Designing a minibinder against a bacterial N-acetyltransferase family protein

Target sequence: MKRSIELKSLGAEHQGEVMNILNYYVENSFAAYPEKKLPDAFYGNLLEMTKGYPAYVVKIDGKVIGFSFLRAYNPVAFNESAEITCFIDKDYSGKGIGKIILNKIEESGKNKGICNILASISSQNASSLKFYEKNGFVECGRFPEIGKKFGKKVDVVYMIKKINHISNN

Starting binder: SEEEEEEAEVFEKLYMLLWFLFRFAMEGFDFDEDEIDDFERILDELAEKAKSPESKRLVDIIRKFLNELR

Folding the sequences together gives this model.
């Protein structure tokens, strides 16, 4: 079977696969802030936060191997600014898949009127910091030692990319 | 109308609760039993006032999440 990378809209049917990917990073990395698994029912909250925003899974050979979505930066104001969440299955990292889904998120975000994308990244997550930097994000704020995970102090680093264009007509 | 304004206010409060719970969970907040109980009480008050299908859907989403946190 020929391998193909497919992007599909994030939907209710992806709960198990998305929560498995997220919870792997929750328990085993600094790529997510919680230390303990989130319950599967959290997916309902997650999916609701994506309404009106770009949200995709990336599939290889029918298997979900990553997901990314934008969500409101502020629930009642500043609707041109969004925050991004992006996770790629650990066995598929470093293969350009993150850039593929990010490009789709940005394209769809531009079409929906999003001008700014913010990423919130742990200072202990060097690979994510490099990924966003290589993709045109710049650090715009840092909260030194504001958190802790696995007994280590964490800065929260905010990076921003302006994706607006005057008009796509 | 006053009824439409009241329903819109209930929906906004449900959405804010959902947004708060999502953000705190993603930022690593570890909810204890007392906090879950408090959120359930807030949800119950809003659920009594929730009339629209949209508001009732948010109630269901939030309740399922809180039940699984225990």
């Amino acid at each position: 079977m020929k391998r193909s990378i497919e992007l599909k809209s994030l939907g209710a049917e992806h709960q198990g696969e998305v929560m498995n990917i997220l919870n792997y990073y929750v328990e085993n990395s600094f790529a997510a802030y919680p230390e303990k698994k989130l319950p599967d029912a959290f997916y309902g909250n997650l999916l609701e936060m994506t309404k009106g925003y770009p949200a995709y899974v990336v599939k290889i050979d029918g298997k979900v191997i990553g997901f990314s979505f934008l969500r409101a930066y502020n629930p009642v104001a500043f609707n041109e600014s969004a925050e991004i969440t992006c996770f790629i299955d650990k066995d598929y990292s470093g293969k350009g898949i993150g850039k593929i889904i990010l490009n789709k998120i940005e394209e769809s975000g531009k079409n929906k009127g999003i001008c700014n994308i913010l990423a919130s990244i742990s200072s202990q997550n060097a690979s994510s910091l490099k990924f966003y930097e290589k993709n045109g994000f710049v650090e715009c704020g840092r909260f030194p030692e504001i958190g802790k995970k696995f007994g280590k102090k964490v800065d929260v680093v905010y990076m921003i990319k302006k994706i607006n264009h005057i008009s796509n007509n | 109308s006053e009824e439409e304004e009241e329903e819109a206010e209930v929906f906004e409060k449900l959405y804010m609760l959902l947004w708060f719970l999502f953000r705190f969970a993603m930022e690593g907040f570890d909810f204890d039993e007392d906090e879950i109980d408090d959120f359930e009480r807030i949800l119950d008050e809003l659920a009594e006032k929730a009339k629209s299908p949209e508001s009732k859907r948010l109630v269901d989403i939030i309740r399922k999440f809180l039940n699984e946190l225990r």

All structures and binding effects here are computed, not measured.

Is the predicted effect of W19F with I61V enhancing, neutral or detrimental? Enhancing. In the binder's first helix, Phe19 keeps tryptophan's contacts with target Met49 and Pro75 and adds Ala72 and Tyr73, suggesting that the smaller ring fits better. In the third helix, Val61 meets the same target residues as isoleucine did: Gly44, Asn45 and Glu48. The credit cannot be divided, and this mutant becomes the parent sequence, the best so far, on which further replacements are made.

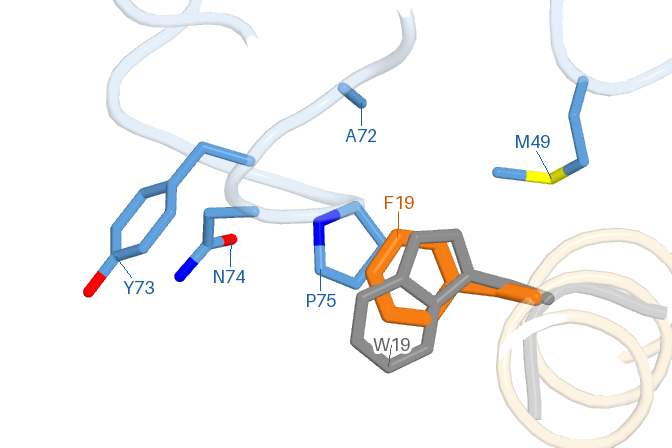
W19F beside target Met49, Ala72, Tyr73 and Pro75, with the old side chain gray, the new one orange and target residues blue. The close-ups each come from a single predicted structure, whose polar contacts are dashed; the description keeps to bonds found in a majority of the models.

Would F19L with V61I bind any differently from the parent sequence? Yes, far more weakly, the prediction says. Binder Leu19 retains only target Pro75, and the salt bridge from binder Arg23 to target Glu83 disappears. Ile61 merely restores the starting residue with unchanged contacts, so losing the aromatic ring is the likelier cause.

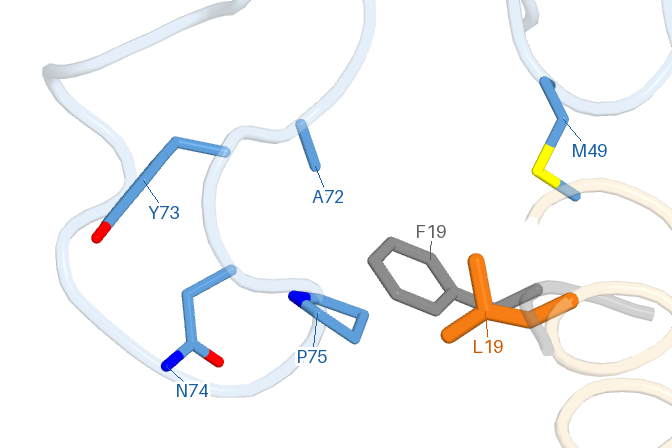
F19L with target Met49, Ala72, Tyr73 and Pro75.

Does G28I undermine predicted binding? Yes, severely. Gly28, in a binder loop, grazes target Tyr33 and Pro34, whereas isoleucine makes no lasting contact. Binder Glu27 also ends up near the like-charged target Glu83. The loop may need glycine's small size or backbone freedom.

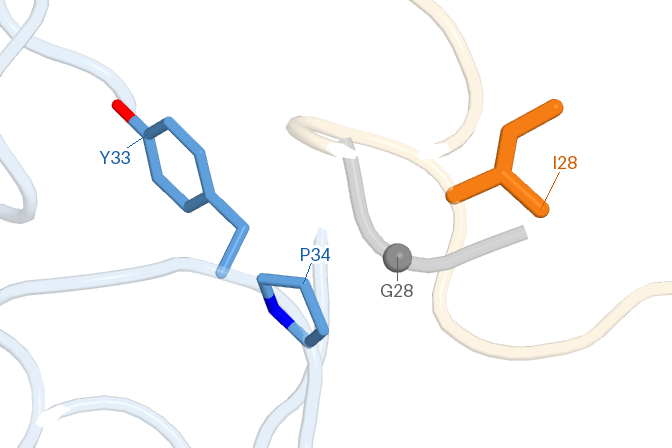
G28I near target Tyr33 and Pro34.

Is the mutant with F22D, E27R and E68K predicted to bind more strongly? No, it appears far weaker. Its placement on the target is too uncertain to read contacts from. In the parent sequence, Phe22 of the first helix nestles among target Phe42, Asn45, Leu46, Met49, Phe69 and Arg71. A charge in that largely greasy pocket is probably costly, though the charge reversals at binder positions 27 and 68 may contribute.

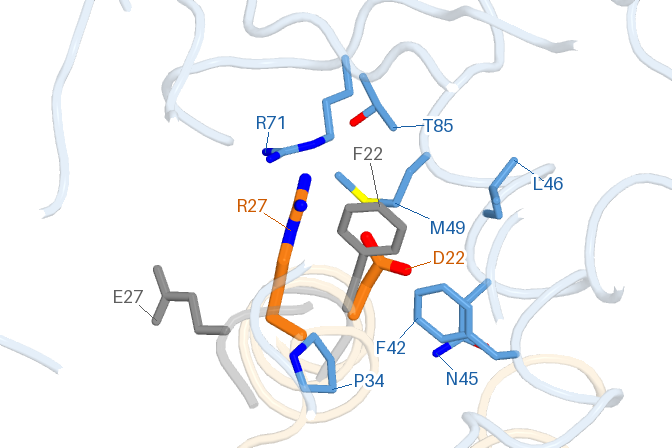
F22D and E27R, overlaid on the parent's pose, with target Pro34, Phe42, Leu46, Met49 and Arg71.

L21I with F22I: predicted gain, loss or wash? Loss. Binder Ile22 stays hydrophobic but no longer reaches target Phe69 or Arg71, and position 21 loses its faint contact with target Asn45. The pocket seems to want the reach of a ring, although neither replacement is tested alone.

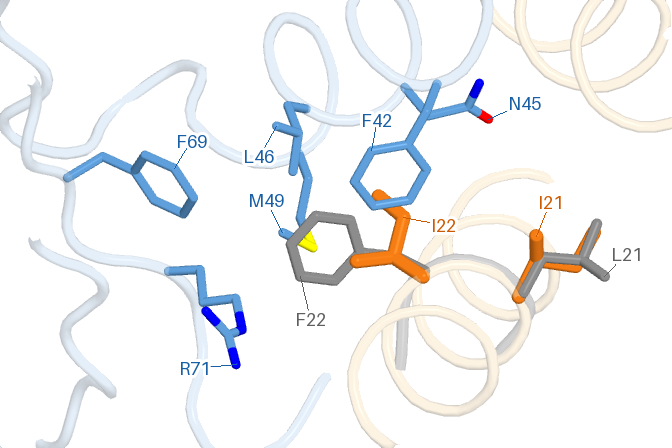
F22I and L21I with target Phe42, Asn45, Phe69 and Arg71.

Is it true that E27L would impair recognition of the target? No, predicted recognition stays steady. Late in the binder's first helix, leucine rests against target Tyr33, which glutamate only brushed. The extra contact brings no clear benefit, so the parent sequence keeps Glu27.

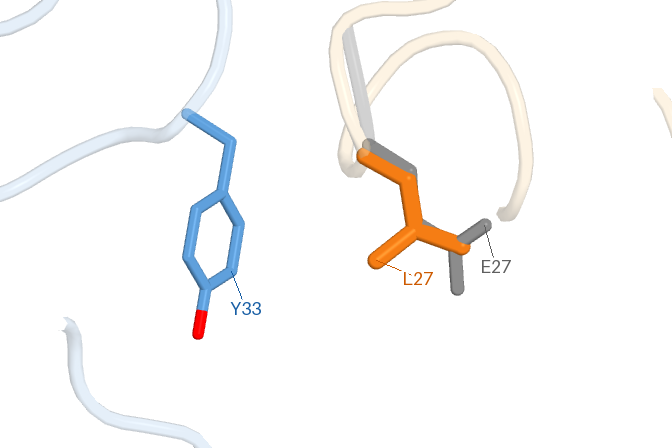
E27L beside target Tyr33.

How does E68A classify in the prediction: enhancing, neutral or detrimental? Enhancing. Near the end of the binder's third helix, Glu68 touched target Pro39 and Ala41 and hydrogen-bonded to the backbone of Asp40 and Ala41. Alanine keeps only Pro39, so contacts do not explain the gain. Perhaps it helps to remove a negative charge near target Asp40, or alanine steadies the helix. Ala68 joins the parent sequence.

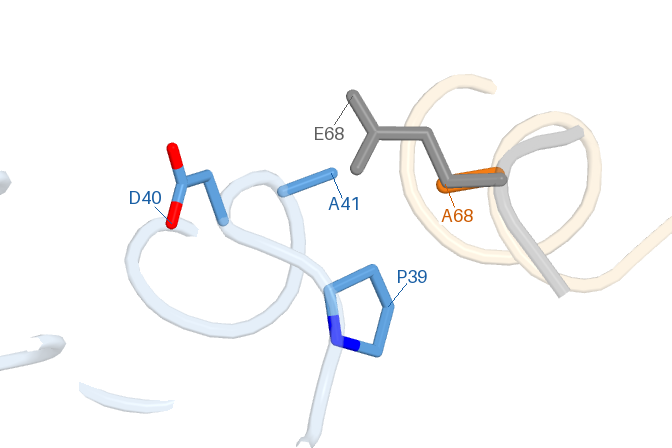
E68A with target Pro39, Asp40 and Ala41.

Would F22R, M26F and A68G together change predicted binding? Yes, it becomes far weaker. No reliable bound arrangement emerges. The binder again has a charge in place of its pocket-filling Phe22, a plausible culprit. However, a bulkier residue 26 could crowd target Phe42, and Gly68 could loosen the binder's helix.

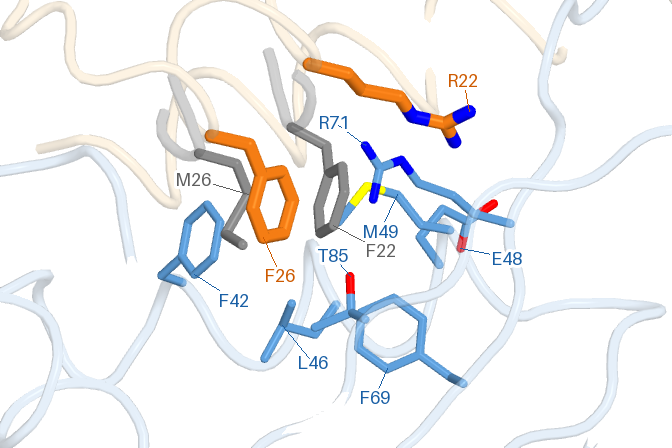
M26F and F22R with target Phe42, Leu46, Met49, Phe69 and Arg71.

Does E7Q undermine what the parent sequence does well? No, it keeps pace in the prediction. Early in the binder's first helix, neither glutamate nor glutamine holds any contact with the target, so this charge seems unimportant. The replacement is not kept.

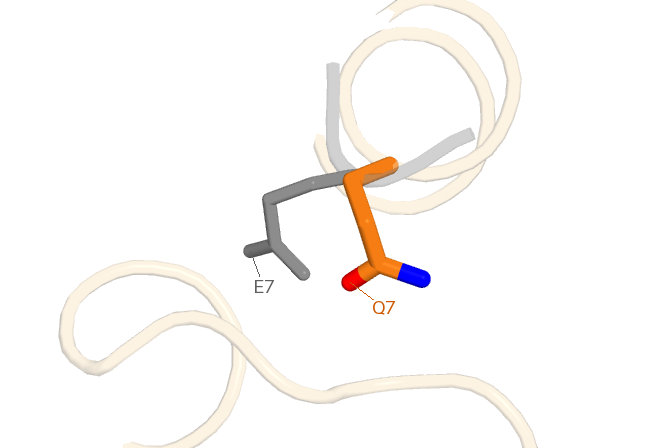
E7Q, with no target residue close enough to draw.

Is the E27M mutant predicted to bind more strongly? No, it appears comparable. Methionine skims target Tyr33 just as glutamate does. Together with the leucine result, this suggests a tolerant position at the binder's rim, and Glu27 stays.

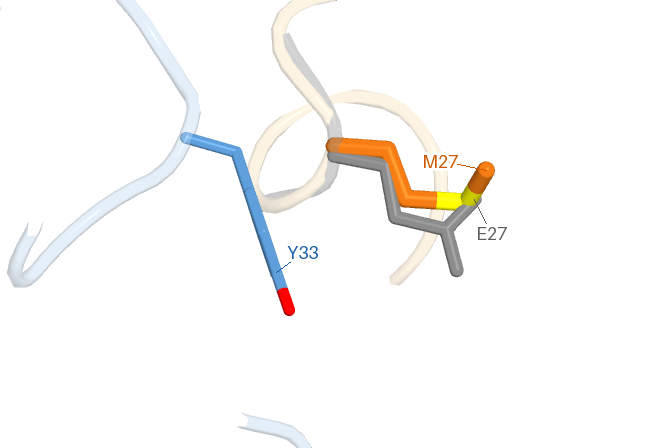
E27M beside target Tyr33.

Y15K, M16I and F19L together: gain, loss or wash? A large predicted loss. These first-helix residues face the target loop around Pro75. Binder Lys15 hardly reaches that proline, where tyrosine lay against it, and Leu19 gives up target Ala72, Tyr73 and Asn74. Binder Ile16 keeps target Val76 and adds Pro75, evidently without compensating. Both mutants carrying Leu19 fare badly, which hints that this surface favors an aromatic ring.

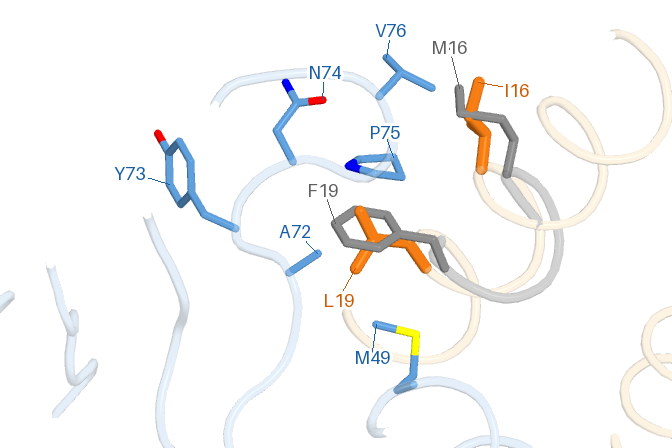
F19L and M16I with target Met49, Ala72, Tyr73, Asn74, Pro75 and Val76.

True or false: L69V would impair recognition? False, predicted recognition holds level. At the end of the binder's third helix, valine touches target Pro39 as leucine does, so either hydrophobic side chain seems adequate. Leu69 remains.

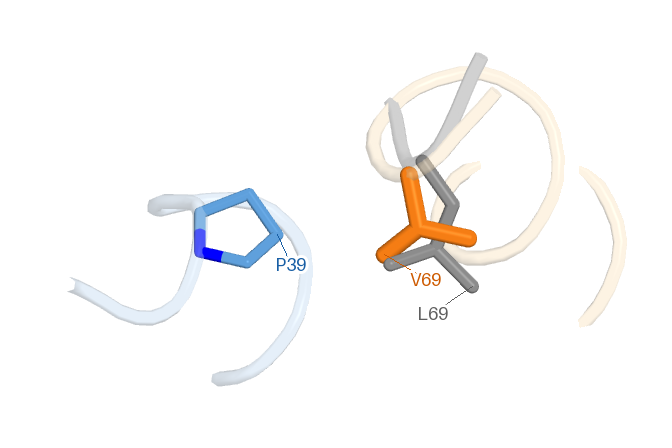
L69V beside target Pro39.

Is F65Y predicted to be enhancing, neutral or detrimental? Neutral. In the binder's third helix, either ring sits against target Pro39, Phe42 and Asn45. The added hydroxyl finds no hydrogen bond to the target, and the parent sequence retains Phe65.

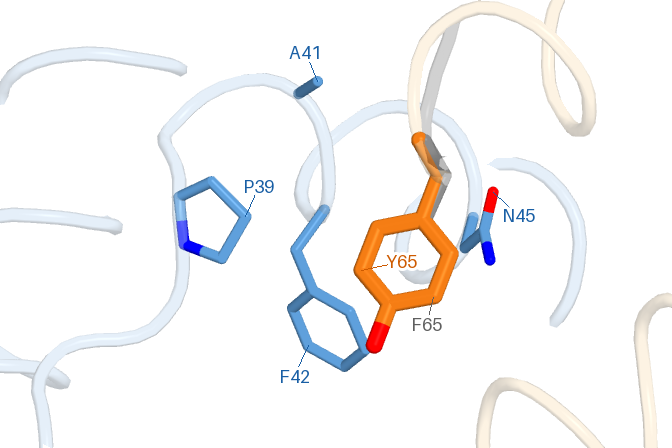
F65Y with target Pro39, Phe42 and Asn45.

Would L18F with R23W bind any differently? Yes, it is expected to bind far more weakly. In the first helix, Phe18 meets the same target residues as leucine: Asn45, Glu48 and Met49. Binder Trp23, however, forfeits arginine's salt bridge to target Glu83 and its hydrogen bond to the Tyr73 backbone. Those polar links apparently outweigh any repulsion from nearby target Arg71, though the larger residue 18 may share the blame.

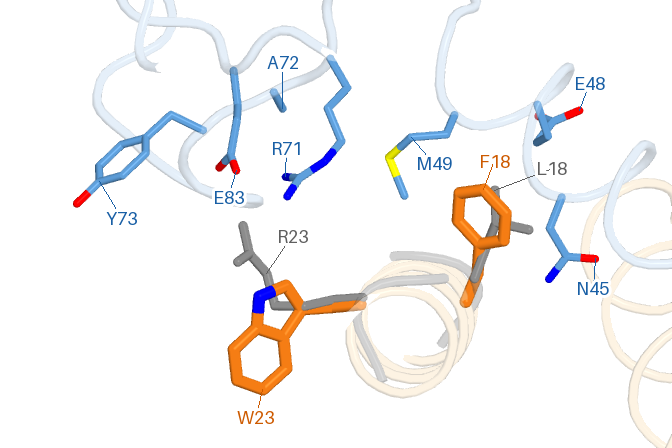
L18F and R23W with target Asn45, Glu48, Met49, Arg71, Tyr73 and Glu83.

Does K64N undermine the modelled interaction? No, it keeps pace. Lysine and asparagine in this third-helix position both make only glancing contact with target Ala41, so little seems to be at stake. Lys64 stays.

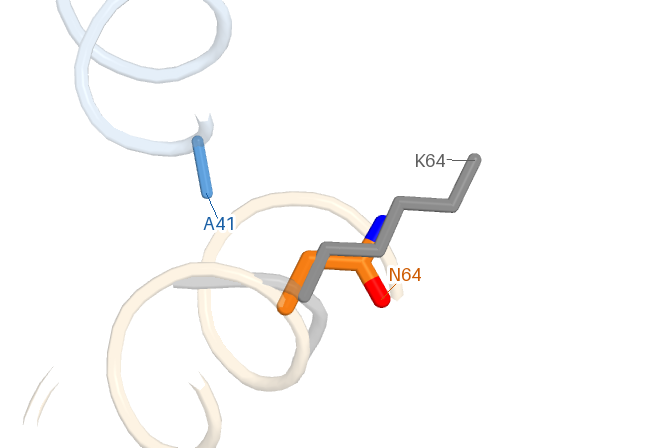
K64N near target Ala41.

Is G28A with L58M predicted to bind more strongly? No, it appears weaker. Binder Ala28 makes firmer contact with target Tyr33 and Pro34, while Met58 in the third helix loosens leucine's hold on target Glu48. Either could be responsible, but the earlier isoleucine result also fits a loop that prefers glycine.

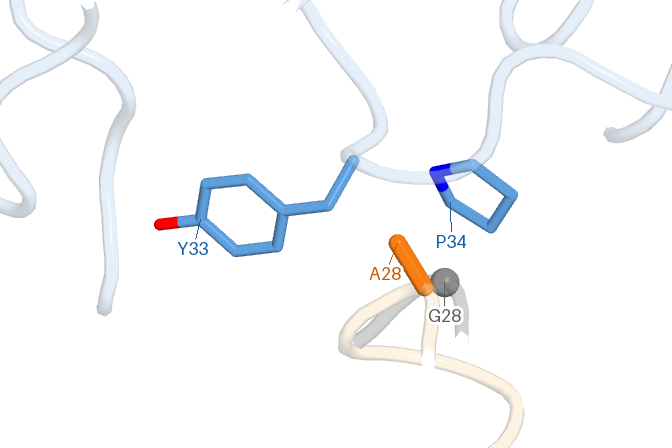
G28A with target Tyr33 and Pro34.

L18N, L43V and R57H together: predicted gain, loss or wash? Gain. Binder Asn18 trades leucine's contacts with target Glu48 and Met49 for hydrogen bonds to the side chain and backbone of Asn45. In the third helix, His57 hydrogen-bonds to target Glu48 in place of arginine's salt bridge, and no longer puts a like charge beside target Lys51. Position 43, in the binder's second helix, stays off the target. Better polar matching may explain the result, but no replacement is isolated. All three enter the parent sequence.

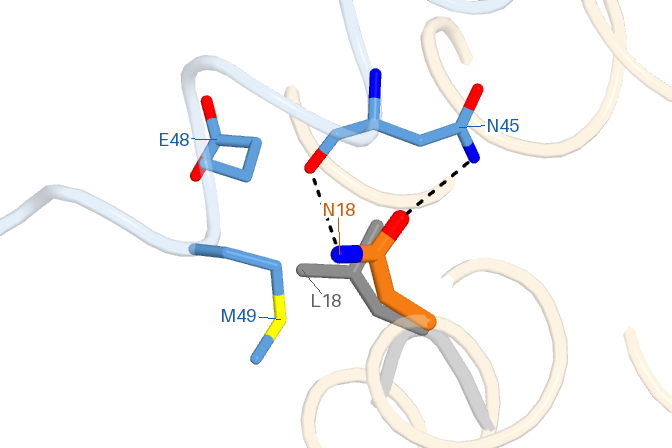
L18N with target Asn45, Glu48 and Met49.

Is it true that M16V, R23A and A25L would impair recognition? True, and greatly, according to the prediction. Along the binder's first helix, Val16 loses target Val76, and Ala23 abandons the links to target Glu83 and Tyr73. Leu25 adds target Leu38 to its Phe42 contact, but binder Met26 loses target Leu22. As with tryptophan at position 23, removing arginine is a likely, though unproven, cause, and the parent sequence stands.

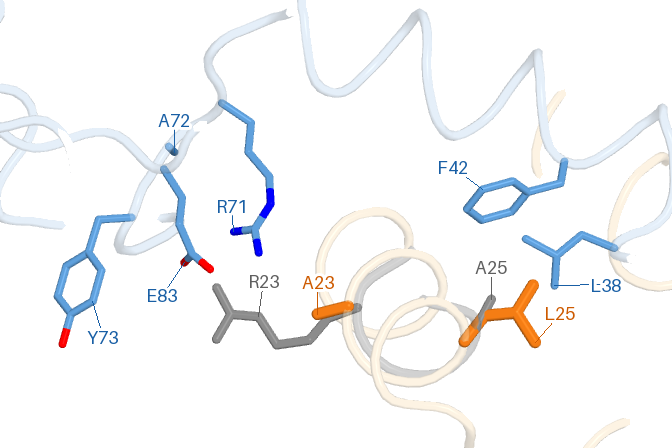
A25L and R23A with target Leu38, Phe42, Arg71, Tyr73 and Glu83.

The best design overall carries L18N, W19F, L43V, R57H, I61V and E68A. It is predicted to bind far better than the starting binder, with a confidently modelled interface.

Final binder: SEEEEEEAEVFEKLYMLNFFLFRFAMEGFDFDEDEIDDFERIVDELAEKAKSPESKHLVDVIRKFLNALR

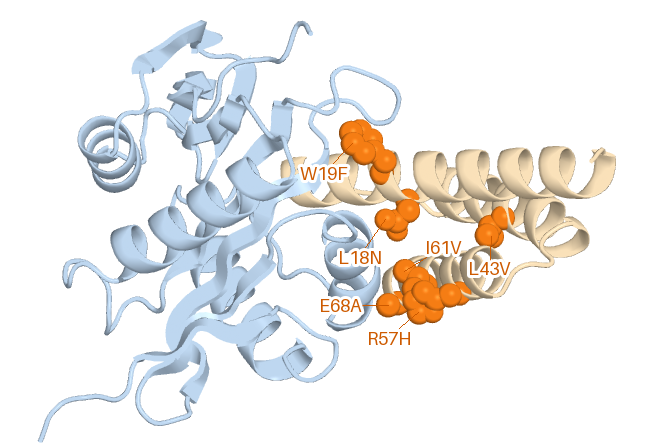
The final complex, with the target pale blue, the binder pale orange and side chains that differ from the start as orange spheres.

The predictions favor an aromatic core on the binder's first helix: Phe22 in the pocket lined by target Phe42, Leu46, Met49 and Phe69, and Phe19, with Tyr15 alongside, against the loop bearing target Pro75. Around that core they favor polar partners, with binder Arg23 for target Glu83 and the Tyr73 backbone and, on evidence from a combined change, Asn18 for target Asn45 and His57 for target Glu48. On the binder's third helix, small Val61 and Ala68 accompany a phenylalanine or tyrosine at 65 and a leucine or valine at 69.

The predictions weigh against a charged or aliphatic residue at binder position 22, leucine at 19, and the loss of Arg23, all seen only alongside other replacements, and against a side chain at Gly28. The replacements tried alone at binder positions 7, 27 and 64 make little predicted difference.